A phenylalanine on a helix, with two leucines beside it, marks the site that a nanobody covers on the JAB1/MPN/MOV34 metalloenzyme domain-containing protein from unclassified Chloroflexota. Every structure and binding outcome described here is computed, not measured.

Target sequence: MSPDSVQISQTAMRIMERQVREAAPLEACGLVGGPPGRGQLVLPVENAAASPTRFRMAPQGQLDALFSLERRGLELVAIYHSHPAGPVMPSATDLEEAAYPEAAYLIWAPDATGWSCRAFALREGQFQLVPLEVVG

Starting nanobody: QVQLQESGGGLVQAGGSLRLSCAASGSTSSIFFMGWYRQAPGKEREFVAGIFGNGIIFYADSVKGRFTISRDNDTVYLQMNSLKPEDTAVYYCAALLFGRLRRGPLKLYWGQGTQVTVSS

The two are predicted to dock like this:
């Protein structure tokens, strides 16, 4: 079941923002885990594409992060990546390569003062914008 | 709630081939990743190859070009060609699932393993 909304802790939001900012102009990516429905743990993953317009989580890093969530008894709450040249919207490639149908997808893109983030859910083969609540 | 059964292991000479199978049964609709790991005596279990539900495939560098993973429904295959003595290990099938009611913790299931022995 894809989510109707997603909660992400303020700390997790700051960790992701730092990673995407420091990786620019290349796309950055990773996973967010936590208790059900609440993203608290950010697991950055190397972008094996090394590209400003595409991401591909390095396979071993991606699997290590997934197994880490499993060992900790955590939910996979969200997948994130960045669009350093914008927009803060998923691309057609993002849709084609979506591998996690029950997680939220977080897209980061720069704005006038820093970076902004939007959340999406995969429903019937399409990404739909969902509320992102920053908590804590 | 998911059971994984491997088959196809055995003894083969270097340069030979084997095909492993892993059949998943039970509540399999939540599986979003299936893959193969291996463990040689005295070593940690290591990733070999995997396939996500959307068909994306990954291989460890040590097996690229020699091993091929494929899927047919809830069964995953590992075709192992040009086998080397260092491929000798117990091969385990793994499956990752979203948790109960498609929310909650990830669940990881392992098969019992199948021995692959490659002689010089």
């Amino acid at each position: 079941m894809s989510p109707d909304s997603v909660q992400i802790s303020q700390t997790a939001m700051r960790i992701m923002e730092r990673q995407v900012r420091e990786a620019a102009p290349l796309e950055a990516c990773g996973l967010v885990g936590g208790p059900p429905g609440r993203g608290q743990l950010v697991l950055p993953v190397e972008n094996a594409a090394a590209s400003p317009t595409r991401f591909r989580m390095a396979p071993q890093g991606q699997l290590d992060a997934l197994f880490s969530l499993e060992r900790r008894g955590l939910e996979l709450v969200a997948i994130y990546h960045s669009h350093p040249a914008g927009p803060v919207m998923p691309s057609a490639t993002d849709l084609e390569e979506a591998a996690y149908p029950e997680a939220a997808y977080l897209i980061w893109a720069p704005d006038a003062t820093g970076w902004s983030c939007r959340a999406f859910a995969l429903r019937e083969g399409q990404f739909q914008l969902v509320p992102l609540e920053v908590v804590g | 709630q998911v059971q994984l059964q491997e088959s196809g292991g055995g003894l083969v000479q270097a340069g030979g081939s084997l095909r492993l199978s892993c059949a998943a049964s039970g509540s399999t609709s939540s599986i979003f990743f299936m893959g193969w790991y291996r463990q040689a005596p005295g070593k940690e279990r290591e990733f070999v190859a995997g396939i996500f539900g959307n068909g994306i495939i990954f291989y460890a560098d040590s097996v690229k070009g020699r091993f091929t993973i494929s899927r047919d429904n809830d069964t995953v295959y590992l075709q192992m060609n040009s086998l080397k003595p260092e491929d000798t290990a117990v091969y385990y099938c793994a499956a990752l699932l979203f948790g109960r009611l498609r929310r909650g913790p990830l669940k990881l299931y392992w098969g019992q393993g199948t021995q692959v022995t490659v002689s010089s």

Numbering runs sequentially along each chain, without an antibody scheme. The phenylalanine is target F67, and it forms a hydrophobic patch with L63 and L66. The binder surrounds F67 with Y37, L96, L108 and W110, and meets L63 with F33 and F47. Its CDR2 reaches target P59 and the stretch from E97 to Y100, while CDR3 runs past target E70 to the segment from G73 to L76. Each candidate is made from, and compared with, the best design so far, called the parent.

N54H+I56L leaves predicted binding about the same. In CDR2, H54 keeps the asparagine's contact with target A99 but lacks its hydrogen bonds to the backbone of E97 and A98. Binder position 56 trades target E97 for P59. These contacts appear replaceable, and the starting design remains the parent.

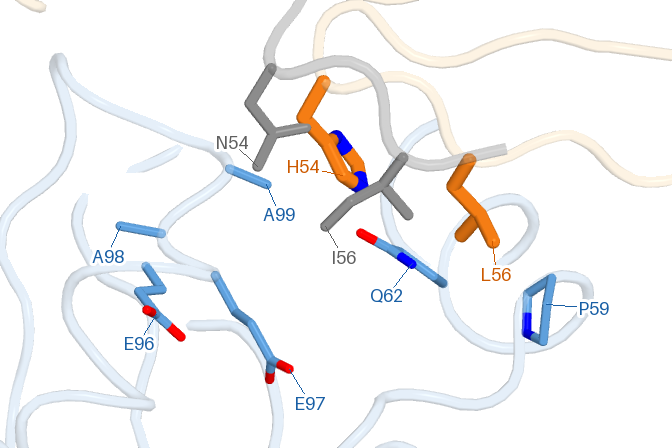
N54H+I56L is shown near target P59, E97, A98 and A99, with old side chains in gray, new ones in orange and target residues in blue. Each close-up shows one of several predicted models, with close polar atoms joined by dashes; some don't hold up in repeat predictions, and the text doesn't count them.

G104S+L106G is predicted to impair binding severely. In the parent's CDR3, L106 lies against target L69, E70 and L76 and shares a backbone hydrogen bond with L74, while the backbone of binder G104 bonds to target E75. The candidate cannot be placed reliably on the target. Removing the leucine side chain may leave a hollow, and serine may resist a conformation that glycine allows, but the pair does not separate these effects.

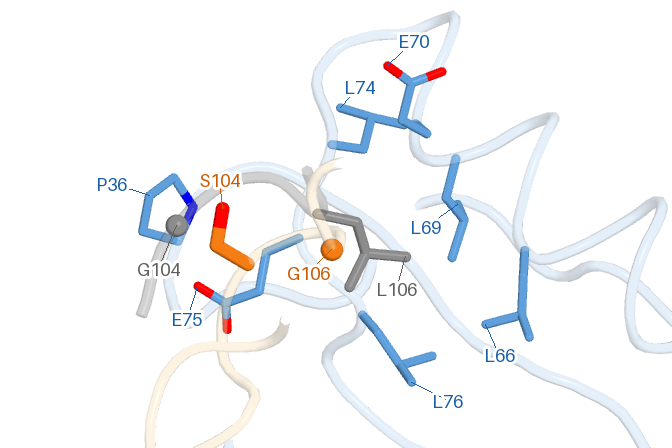
G104S+L106G is laid onto the parent's pose beside target L69, E70, L74, E75 and L76.

With R100P+P105R, predicted binding is stronger. Binder position 100 has no lasting contact as either arginine or proline. At 105, the proline rests on target G73 and L74, whereas the arginine lies along G73 and E75, bringing a positive charge near an acidic side chain. CDR2 adjusts too: F52 leaves target A99 and Y100 for L63, F58 gains target Q60 and L63, and N54 loses its bond to target A98. Charge complementarity, a stiffer CDR3 or both could account for the gain. This candidate becomes the parent.

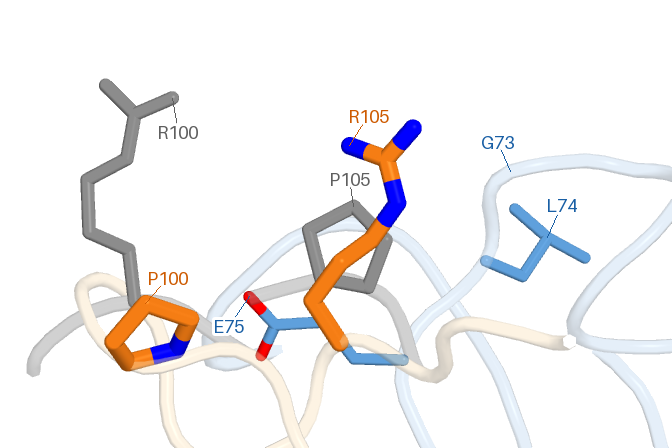
R100P+P105R is shown with target G73, L74 and E75.

R105Q+L108I weakens predicted binding. The neutral glutamine loses target G73 and only grazes E75, while I108 meets target F67 and E70 as the leucine does. Among other shifts, binder F52 slips off target L63 and binder F32 off target L66. Either the lost charge or the branching of isoleucine close to the backbone might be responsible, and neither substitution is kept.

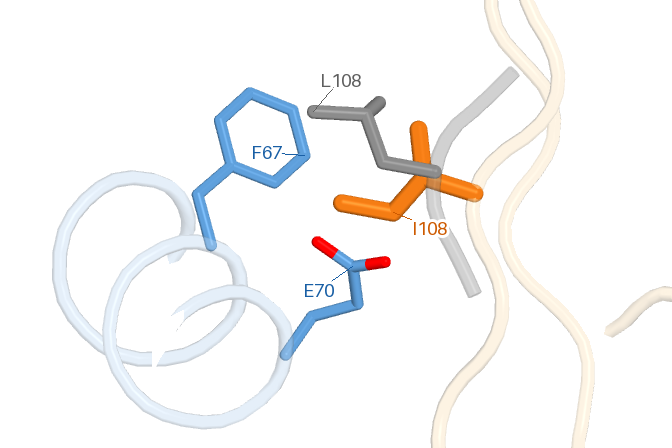
L108I is shown next to target F67 and E70.

For F58L+R103G, predicted binding is much weaker. Binder F58 spans target P59, Q60 and L63, and the smaller leucine reaches only the first two. In CDR3, R103 rests against target E102, whereas glycine merely brushes that area. A reduced hydrophobic surface and a more mobile loop are both plausible costs.

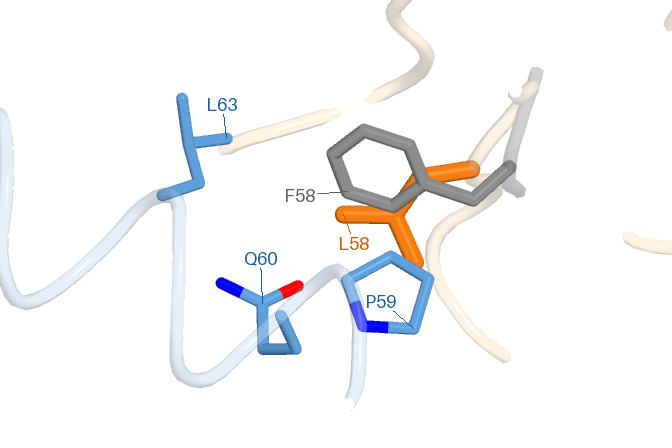
F58L is shown with target P59, Q60 and L63.

R105K makes little difference to predicted binding. Lysine gives up target G73 but stays against E75, which fits the idea that a long, positively charged side chain suits this spot. The parent keeps its arginine.

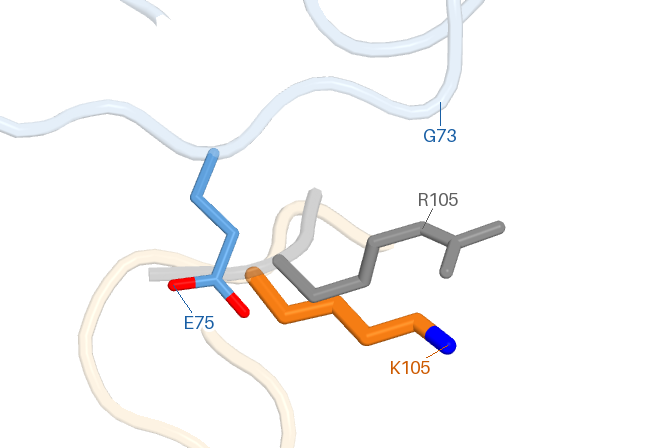
R105K appears beside target G73 and E75.

N54F+R103N is predicted to impair binding. The phenylalanine touches target A99 just as N54 does. The clearer change is in CDR3, where N103 exchanges the arginine's contact with target E102 for glancing ones, and neighbouring G104 loses its backbone hydrogen bond with target L76. That suggests a disturbed loop, although a cost from the bulkier F54 cannot be excluded.

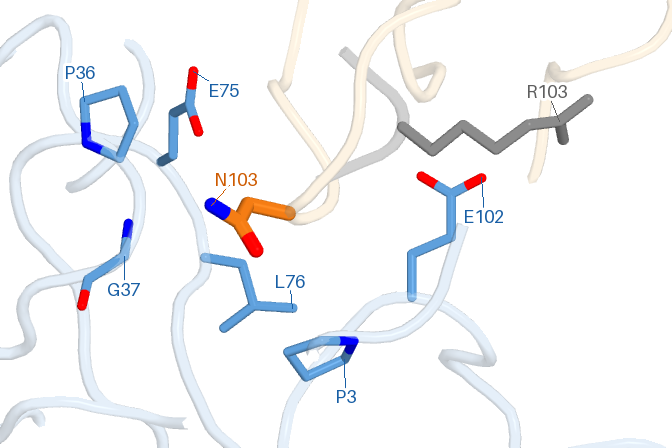
R103N is shown near target E75, L76 and E102, with the parent laid onto the candidate's pose.

With L108F alone, predicted binding is weaker. The ring still meets target F67 and E70, but binder L96 loses its own contact with F67. Further away, binder F32 leaves target L66 and binder F58 leaves target Q60, though N54 gains a hydrogen bond to the target backbone at E97. Pairing two aromatic rings can be favorable, but here the added bulk seems to displace a neighbour.

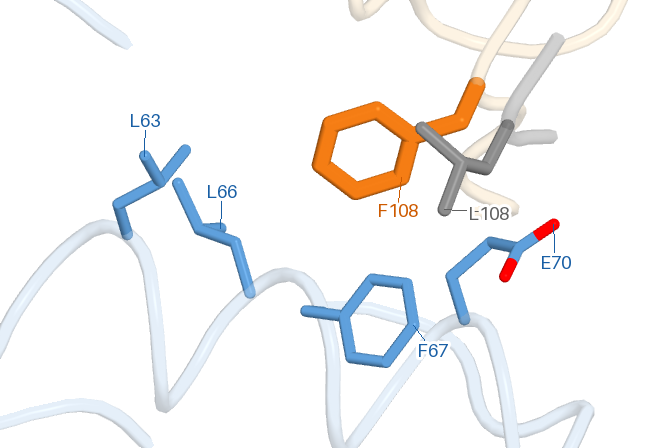
L108F is shown with target L63, L66, F67 and E70.

N54H, now tried by itself, leaves predicted binding essentially unchanged. Histidine and asparagine both sit against target A99, so the ring apparently fits without adding anything. N54 stays.

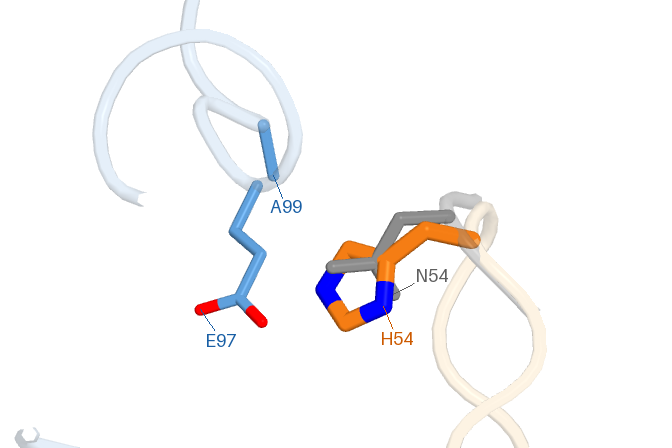
N54H appears next to target E97 and A99.

F58I+L108Y is predicted to impair binding greatly. I58 holds target P59 and L63 but loses Q60, and nearby binder F52 comes away from L63. Y108 keeps target F67 and E70, while binder L96 again loses F67. Both candidates that replace the ring at 58 with an aliphatic side chain fare very poorly, but each carries a second substitution, so the case for phenylalanine is only suggestive.

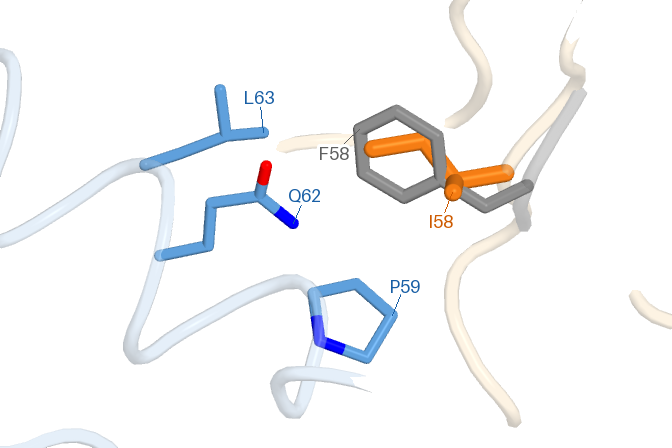
F58I is shown near target P59, Q62 and L63, with the parent laid onto the candidate's pose.

With F33W+L106W, predicted binding is far weaker. In the parent, F33 touches target L63, and L106 nestles among target L66, L69 and E70. The candidate has no dependable modelled position, so its contacts cannot be read. Tryptophan is probably too large at one or both of these places along the helix.

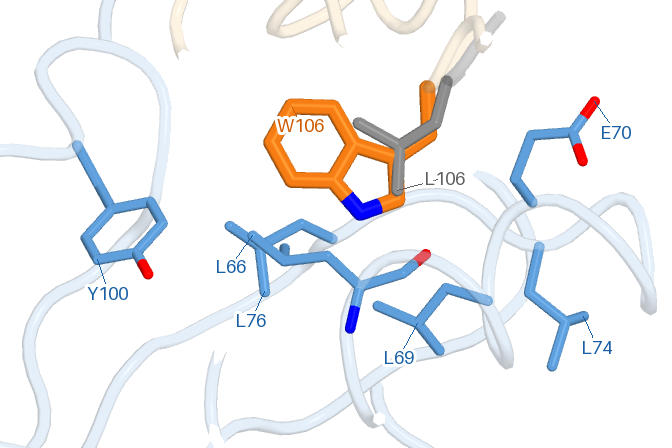
L106W is shown with target L66, L69, E70, L74 and L76.

R102I+L108F weakens predicted binding. Binder R102 only skims target P36 and E75, and isoleucine makes no consistent contact there. F108 once more retains target F67 and E70 while binder L96 loses F67. The resemblance to L108F alone suggests that the ring is the main cost.

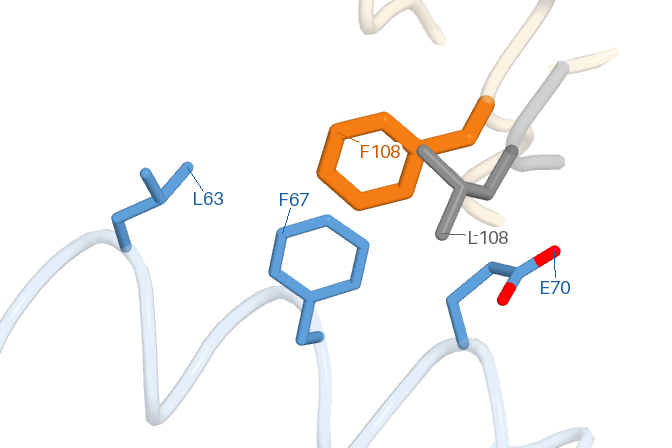
L108F appears beside target L63, F67 and E70.

F32V is predicted to improve binding. This CDR1 position touches target L66 and Y100 both before and after, so the contacts do not explain the gain. Perhaps the compact valine supplies hydrophobic contact with less crowding. V32 joins P100 and R105 in the new parent.

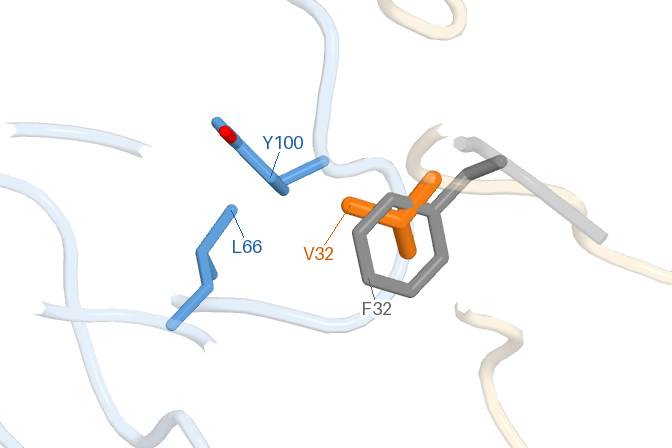
F32V is shown with target L66 and Y100.

L108F, made in this new parent, again gives weaker predicted binding. Here L108 both lies against target F67 and E70 and bonds to E70 through its backbone. Phenylalanine keeps the packing but loses the hydrogen bond, and binder L96 parts from E70. New contacts from binder I56 to target R56 and from binder R103 to target M1 evidently do not compensate, and the leucine is retained.

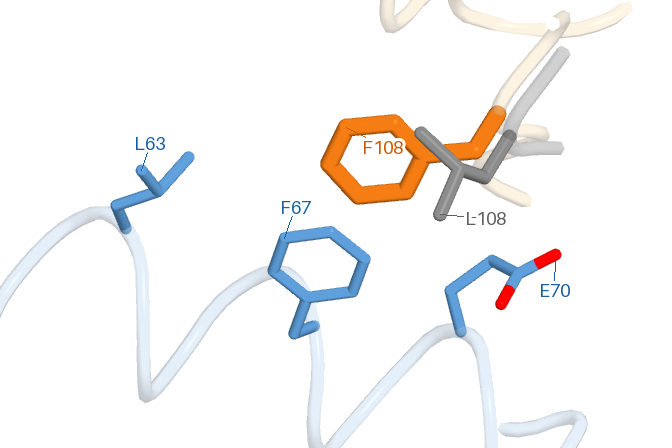
L108F is drawn with target L63, F67 and E70.

With G99D+R103P, predicted binding is stronger. Binder position 99 makes no stable contact in either form, and P103 only grazes target E75 and E102, where the arginine rests on E75. The added contacts come from binder R105, which now hydrogen-bonds to the backbone of target G73 and lies against L74. Proline may hold the loop in a useful shape that glycine and asparagine at 103 do not, though D99 could also contribute. Both substitutions are carried forward.

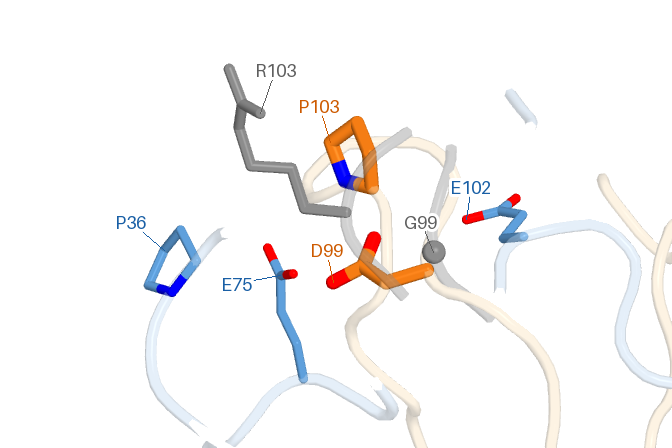
G99D+R103P is shown with target P36, E75 and E102.

The best design overall is therefore F32V+G99D+R100P+R103P+P105R. Its predicted binding is much stronger than that of the starting nanobody, and its interface is modelled with confidence.

Final sequence: QVQLQESGGGLVQAGGSLRLSCAASGSTSSIVFMGWYRQAPGKEREFVAGIFGNGIIFYADSVKGRFTISRDNDTVYLQMNSLKPEDTAVYYCAALLFDPLRPGRLKLYWGQGTQVTVSS

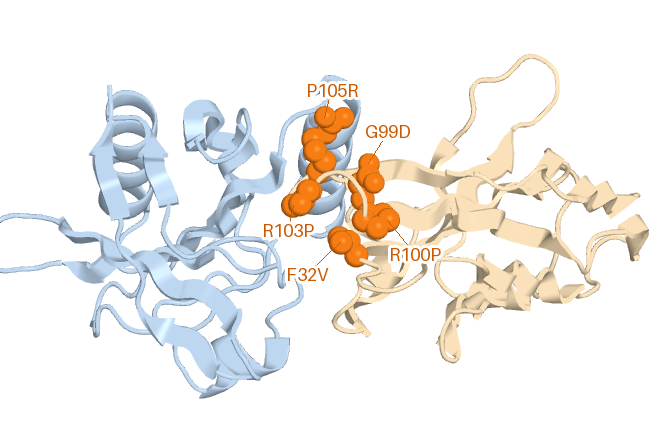
The final complex is shown with the target in pale blue, the binder in pale orange and the side chains that differ from the start as orange spheres.

Against this target, the predictions favor a closely fitted hydrophobic cover for the helix. Binder F33, F47 and F52 gather around target L63, and binder Y37, L96 and L108 around target F67. Binder L106 lies on target L66 and E70, and binder F58 on target P59 and Q60. The firmest preference is for leucine at 108, where every aromatic replacement comes with a lost L96 contact and weaker predicted binding. Leucine at 106, phenylalanine at 33 and 58, and glycine at 104 also look worth keeping, though that evidence comes from paired substitutions. At binder position 32, beside target Y100, valine is favored over phenylalanine, while position 54 accepts either asparagine or histidine.

Beside the helix, the predictions favor a CDR3 that hydrogen-bonds to the target backbone, through G104 to target L76 and through R105 to target G73. Arginine or lysine at 105 suits the neighbouring target E75. Prolines at binder positions 100 and 103 each belong to a pair that improves predicted binding despite making little or no contact themselves, which suggests that loop shape matters. The changes to avoid are aromatic bulk at 108, a drastic change of size at 106 and, more tentatively, loss of the ring at 58 or the positive charge at 105.